Editing a nanobody against a nucleotidyltransferase domain-containing protein

Our target is a nucleotidyltransferase domain-containing protein from Candidatus Accumulibacter, and our binder is a nanobody of 112 residues.

Here is the target, which may be one domain of the full protein: MFGHEQSRWDELLQVLRDTFQTNKDIHAAWYYGSVARGEDEPHSDLDIAVIAPDGRVDETVESVRQALREVEDRLYLSCSVVGLSPSDVARLSGGDDWWQNMARDAKILKGVGPEPYAAKLIRQSTKT

And here is the starting nanobody: EVQLVESGGGLVQAGGSLRLSCVASGIITDDDMMAWYRQPPGNERDWVATILDTMLWYADSVKGRFTVSRDNAKNTLYLQMNSLEPEDTATYYCWDEDRDIWGQGTLVTVSS

Modelled complex:
């Protein structure tokens, strides 16, 4: 039974990685929270952050939600998806409590982790 | 077209050390974000370390044991791996984030 539940999380994470690789609007994606910490309960959501270009966040999140419906239904699992733009990351990484907690726990689904991603944005802005 | 080639993998006993190299066929600079990933047998590719300029980030599982570095004059990224454990057994990949290119990987096997 425990191996069966772990297998469902592993399968969901694999579908997410595959889904994100084919979506060019996703710059980076992370999962965080209790599942990432290994503290999940049977009813836990998988908390997900996706990074998409300014002006395309809502469309990208909706596309991700639609791509996940079948696997969520089949596996009886639920995802909580938060979309961020580079502008959001630049603002939040400057001391926002939610960002700090998310970044502490984050595991990578696509791209680089939250701290390197934010650092690259800051470096690019200071070189103009 | 830039290509990445990893080397330095092999069989090593637990507690041992290895240094991996990733040679780029083109010029790399401090502005290039580069990373090491690893894929344990039968598992997904896991992040290990990232370098951008003088900034370094490590996965918790390797902090204090692994060091990433870069020699821009040689277009080479390094991963120094110390105090190796059997759980470090994986194929190690070099990734250039800006170009979105991967090397073909080098196998590291850590025996108990």
């Amino acid at each position: 039974m425990f191996g069966h539940e772990q297998s469902r999380w592993d399968e969901l994470l694999q579908v997410l990685r595959d889904t994100f690789q084919t979506n060019k609007d996703i710059h980076a994606a992370w999962y965080y929270g209790s599942v990432a910490r290994g503290e999940d309960e049977p009813h836990s959501d998988l908390d997900i952050a996706v990074i998409a270009p300014d002006g395309r966040v809502d469309e990208t999140v909706e596309s991700v939600r639609q791509a996940l419906r079948e696997v969520e239904d089949r596996l009886y699992l639920s995802c909580s998806v938060v979309g961020l733009s580079p502008s959001d990351v630049a603002r939040l990484s400057g001391g926002d409590d939610w960002w700090q907690n998310m970044a502490r726990d984050a595991k990578i689904l696509k791209g680089v982790g939250p701290e390197p991603y934010a650092a690259k944005l800051i470096r690019q802005s200071t070189k103009t | 077209e830039v290509q990445l080639v990893e080397s330095g993998g092999g069989l090593v006993q637990a507690g041992g050390s290895l240094r991996l190299s990733c040679v780029a066929s083109g010029i790399i600079t401090d502005d290039d974000m580069m990373a090491w990933y690893r894929q344990p047998p039968g598992n997904e590719r896991d992040w290990v370390a990232t370098i951008l300029d003088t900034m370094l980030w490590y996965a918790d599982s390797v902090k204090g044991r692994f060091t990433v570095s870069r020699d821009n004059a040689k277009n080479t990224l390094y991963l120094q791996m110390n105090s190796l454990e059997p759980e470090d057994t994986a194929t190690y990949y070099c990734w250039d984030e800006d170009r979105d290119i991967w090397g073909q990987g080098t196998l590291v096997t850590v025996s108990s």

The site centres on a target helix bearing E115, P116, A119 and the positively charged K120, R123 and K127. Beside it lie a loop, with G111 and V112, and a strand carrying I108.

The nanobody meets the positive charges with D31, D53, E97 and D98. Its T50, L52, M55 and W57 line the helix, Y37 and W95 face the loop, M33 spans the two, and W47 rests on the strand. Numbering runs sequentially along each chain, without an antibody scheme.

None of these binders has been made or tested, so every structure and binding effect is a prediction. Each round edits the running best, initially the starting design.

We begin with D31E+L52V, in CDR1 and CDR2, and the binder is predicted to hold the target less firmly. Binder D31 forms salt bridges with target R123 and K127, whereas the longer glutamate pairs only with K127. The smaller valine keeps leucine's contact with R123 but loses K120. A new hydrogen bond from binder E44 to target Q14 apparently does not compensate, and we keep the starting design.

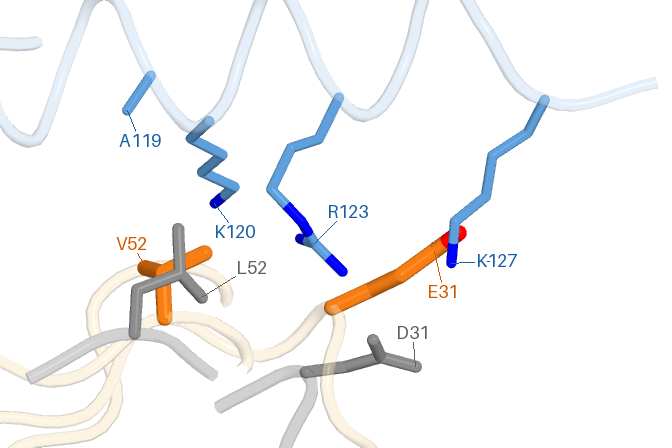
D31E+L52V, with old side chains in gray, new ones in orange, and target A119, K120, R123 and K127 in blue. The close-ups each come from a single predicted structure, whose polar contacts are dashed; only those that persist from model to model count as bonds in the text.

The M33V+W95Y variant, edited in CDR1 and CDR3, is predicted to bind more tightly than the running best. Valine retains methionine's contacts with target V112 and K120 while giving up P116, and tyrosine covers G111 and V112 as tryptophan does. The smaller side chains may fit more comfortably, but we cannot credit either separately. Both are carried forward.

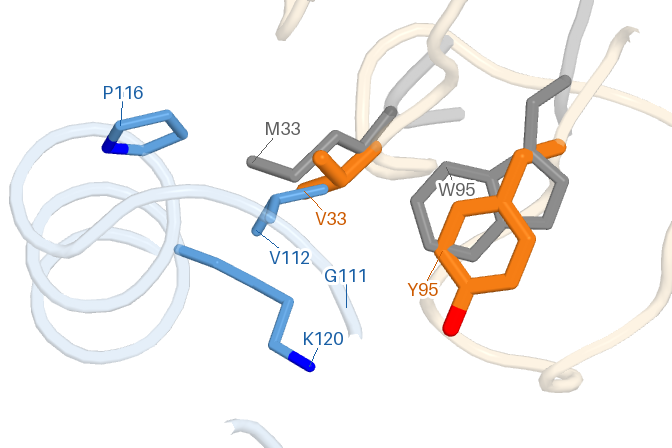
M33V+W95Y beside target G111, V112, P116 and K120.

For predicted binding, D30E+W57D is strongly detrimental. In the running best, D30 in CDR1 only grazes target R123, while W57 in CDR2 lies across E115, P116 and A119 and hydrogen bonds to E115. The variant cannot be placed reliably on the target. Replacing a broad ring with a small acid next to a target glutamate is a plausible cause, though D30E may contribute. We drop both.

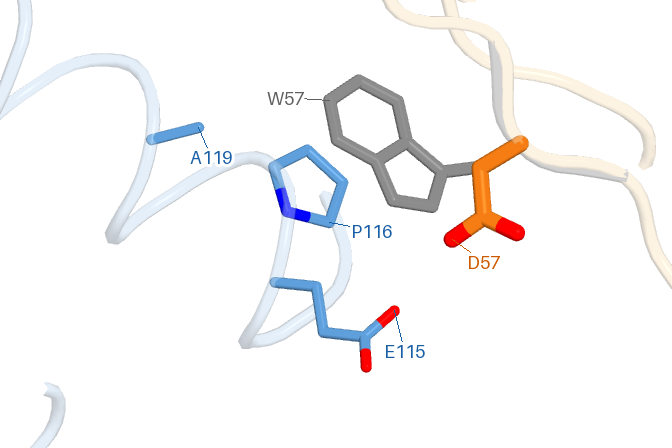
W57D near target E115, P116 and A119, with the variant laid onto the earlier design's pose.

With M55I+Y95T, the binder is expected to grip less firmly, so the running best stays. Isoleucine only brushes target A119, where methionine packs, and threonine loses tyrosine's hold on G111 and V112. Binder Y37 also loses its hydrogen bond to the G111 backbone, W47 leaves target I108, and V33 leaves K120, although D31 gains a backbone hydrogen bond to K120. Perhaps the ring at 95 helps seat this whole face.

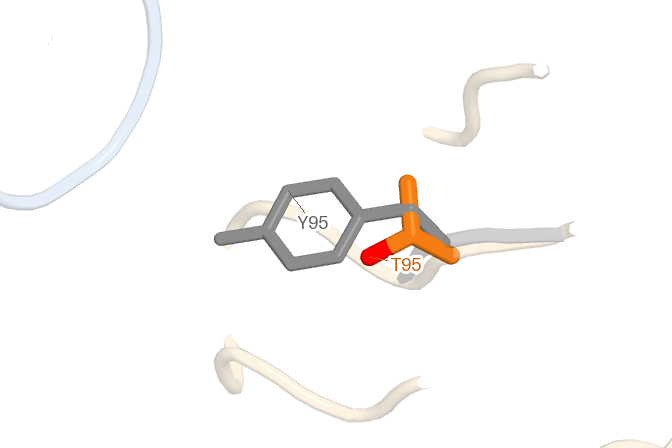
Y95T, with the old binder laid onto the new pose.

The T50W+L52Q variant is modelled as binding far less tightly than the running best, and is set aside. Beforehand, binder T50 sits against target P116, and L52 against A119, K120 and R123. Afterwards there is no trustworthy pose to inspect. Tryptophan may crowd the helix, and polar glutamine may be a poor substitute for leucine.

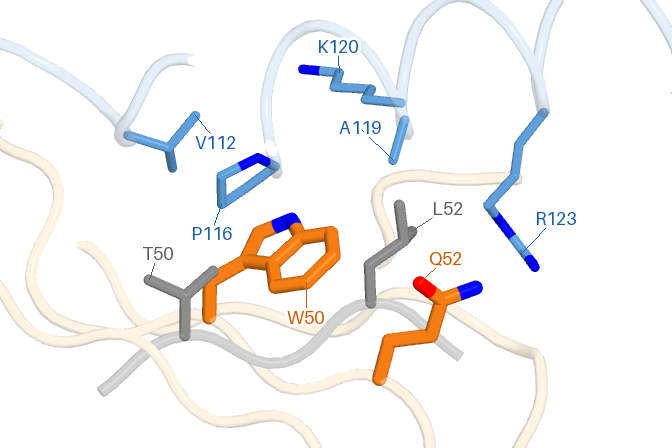
T50W+L52Q with target V112, P116, A119, K120 and R123.

As far as computed binding goes, A35L+L52Y is highly detrimental. Binder A35, in CDR1, has no lasting contact, and leucine there reaches target V112. Meanwhile binder V33 loses V112, and Y95 comes away from G111 and V112. Tyrosine at 52 keeps leucine's partners, so we might suspect that L35 displaces its neighbours, although the pair cannot establish that. Neither edit stays.

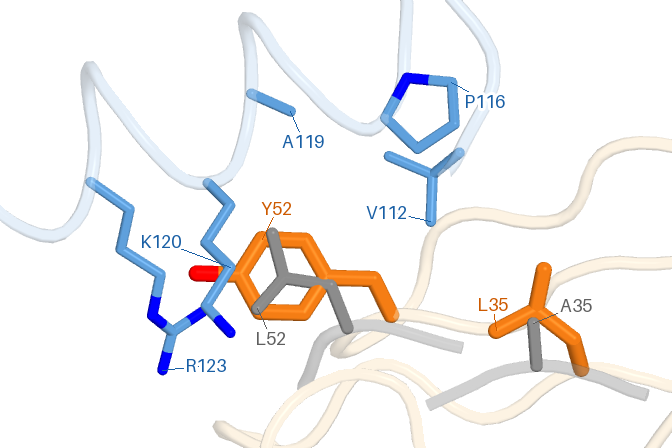
A35L+L52Y facing target V112, P116, A119, K120 and R123.

With D30F+D100S, the predicted hold is much weaker, and we discard the pair. Binder D30 and D100, the latter in CDR3, merely skim target R123 and K110 respectively, and their replacements make no stable contact. Yet binder Y95 loses G111 and V112. The small local changes do not explain so large a drop, which may arise indirectly through the shape of CDR3.

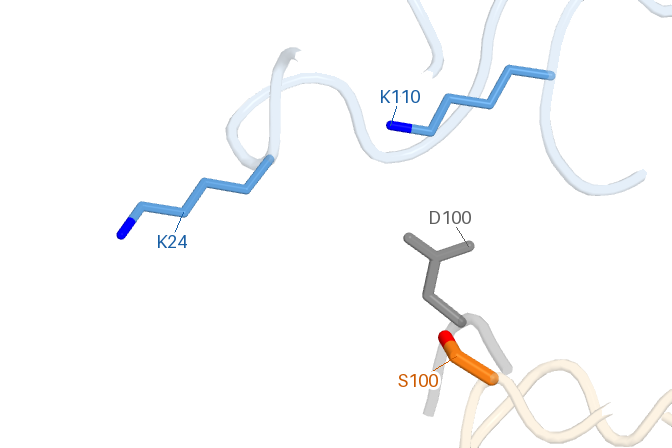
D100S near target K24 and K110.

Taken alone, E97T is predicted to bind less tightly than the running best, so it is not kept. Glutamate at this CDR3 position touches target V112 and forms a salt bridge with K120. Threonine retains only V112, while binder D31 picks up a backbone hydrogen bond to K120. The likely problem is that threonine surrenders a charge pair and offers little surface in exchange.

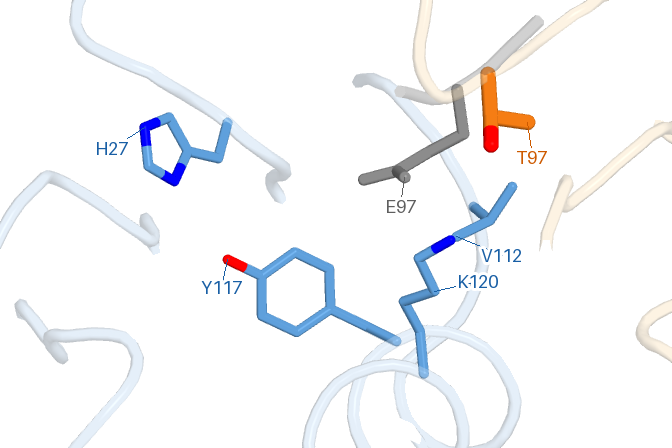
E97T among target H27, V112, Y117 and K120.

In terms of expected binding, L52E+E97D is detrimental, and the running best stands. Aspartate at 97 preserves the V112 contact and the K120 salt bridge. Glutamate at 52 gains a salt bridge with target R123 but loses leucine's packing against A119 and K120, and binder M55 also leaves A119. This suggests that another charge pair does not repay the lost nonpolar contact along the helix.

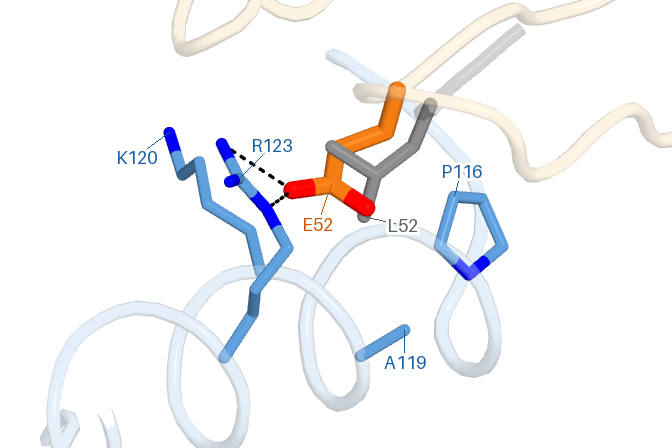
L52E against target P116, A119, K120 and R123.

With D98T+D100Y, both in CDR3, the binder is computed to hold on far less firmly, and we keep neither. The salt bridge from binder D98 to target K120 dwindles to a faint touch, and position 100 trades a marginal contact with K110 for marginal ones with H27 and K120. Binder Y95 again loses G111 and V112.

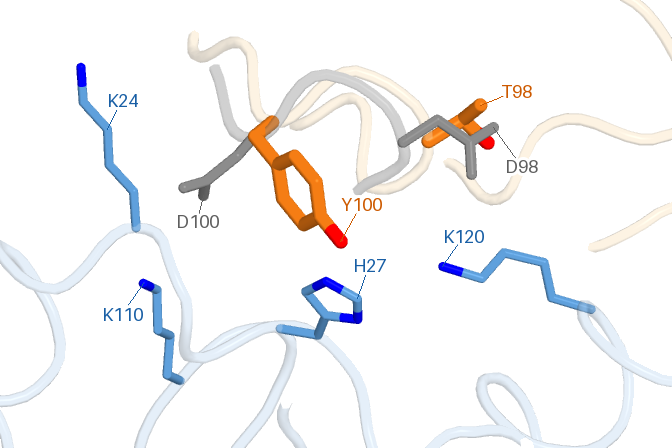
D98T+D100Y with target K24, H27, K110 and K120.

The D98L+D100Y variant may well bind about as tightly as the running best, according to the prediction, and does not replace it. Leucine loses the K120 salt bridge, tyrosine just grazes target H27, and binder E97 gains packing against K120. This time Y95 keeps its contacts. So neither losing that bridge nor adding Y100 is enough to explain the previous round. The variants differ only at 98, where threonine may disturb CDR3 in a way leucine does not.

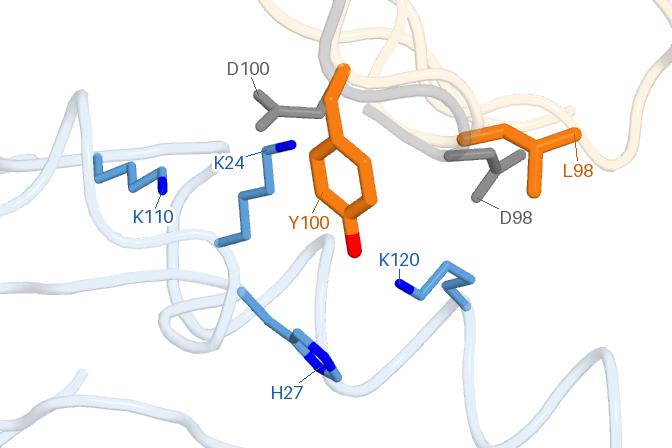
D98L+D100Y with target K24, H27, K110 and K120.

As far as predicted binding goes, T29S+D32N is beneficial, and both edits join the running best. Neither CDR1 position has a persistent target contact before or after, so the contacts do not explain the gain. Removing a methyl group and a charge might help the loop settle.

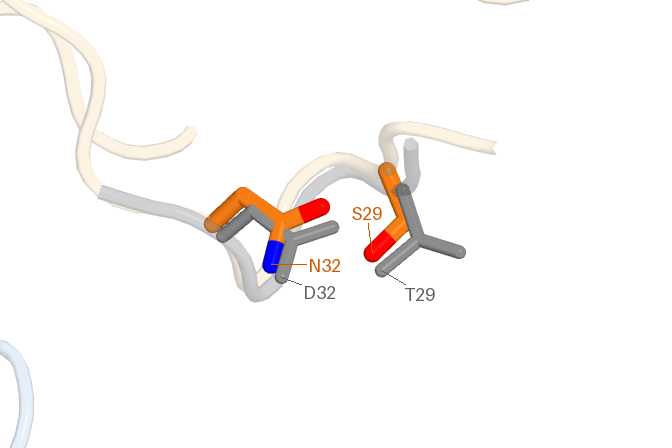
T29S+D32N on the binder.

With L52I, the modelled binder holds the target less firmly. Leucine touches target A119, K120 and R123, while isoleucine shifts to P116 and K120, and binder M55 picks up R123. These side chains have the same size and differ in where they branch, so shape seems to matter here as well as hydrophobicity. We keep leucine.

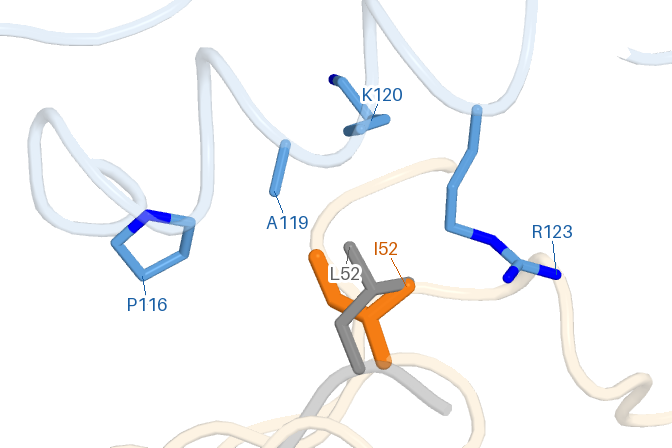
L52I beside target P116, A119, K120 and R123.

On its own, D31E is expected to bind less tightly than the running best. As in the first round, glutamate keeps the salt bridge to target K127 and loses the one to R123, and now no other edit shares responsibility. The charge is unchanged, so the shorter aspartate probably places it better between those residues. D31 stays.

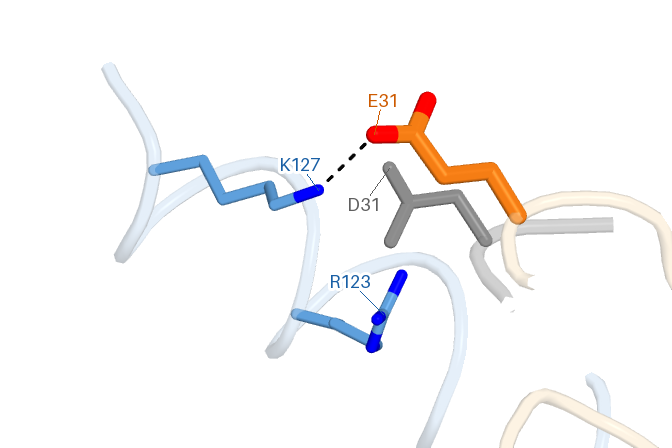
D31E with target R123 and K127.

For modelled binding, D31S+Y95L is severely detrimental, and is not carried forward. It removes the acid that pairs with target R123 and K127, together with the ring covering G111 and V112. No dependable pose emerges, so we cannot describe new contacts or divide the loss between the edits.

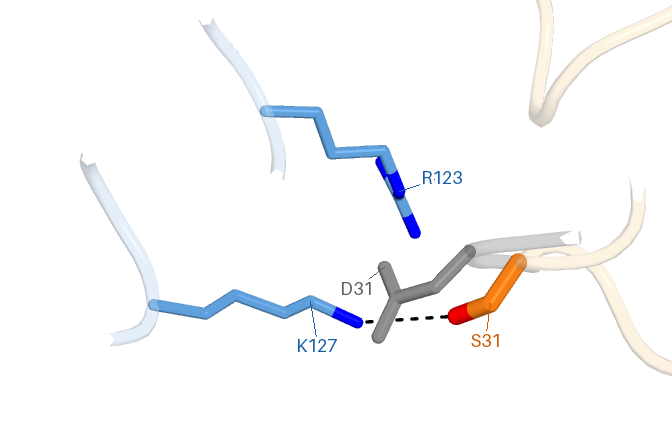
D31S with target R123 and K127.

With E97F, the binder is predicted to hold the target more firmly, and we keep the edit. Phenylalanine gives up glutamate's packing and salt bridge with target K120, retains V112, and adds G111 and Y117. Binder Y95 loses V112, and D31 gains a backbone hydrogen bond to K120. That bond also appears with E97T, so the likelier source of the gain is the ring, whose broad nonpolar surface can apparently outweigh the lost charge pair.

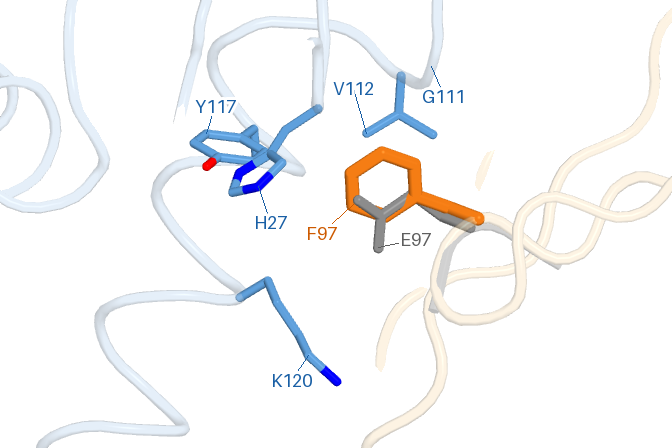
E97F among target H27, G111, V112, Y117 and K120.

The best design overall therefore carries T29S+D32N+M33V+W95Y+E97F. It is predicted to bind far better than the start, and its interface is modelled with confidence.

Here is its sequence: EVQLVESGGGLVQAGGSLRLSCVASGIISDDNVMAWYRQPPGNERDWVATILDTMLWYADSVKGRFTVSRDNAKNTLYLQMNSLEPEDTATYYCYDFDRDIWGQGTLVTVSS

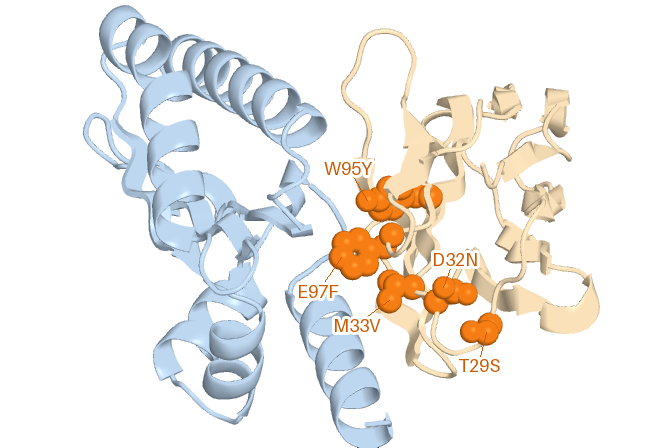
The whole final complex, with the target in pale blue, the binder in pale orange, and side chains that differ from the start as orange spheres.

So what does this target want? At the positive end of its helix, the predictions favor aspartate at binder position 31, pairing with target R123 and K127, alongside binder D53 on R123. Along the helix they favor leucine at 52, accompanied by T50, M55 and the broad ring of W57, though edits to those three come only in pairs.

Around target G111, V112 and Y117, they favor aromatic side chains, binder Y95 and F97, with compact V33 and A35 nearby. Framework Y37 hydrogen bonds to the G111 backbone, and W47 covers target I108. Binder D98 and D100 finish paired with target K120 and K24, although an earlier design tolerates one joint replacement of them. S29 and N32 are favored together, for reasons the contacts do not reveal.

The predictions argue against lengthening the acid at 31, reshaping the leucine at 52, or putting a small neutral residue at 97. More tentatively, they discourage adding bulk at 35 or 50 and removing the rings at 57 or 95. They also caution against edits, even at the edge of the interface, that pull binder Y95 entirely off the target's loop.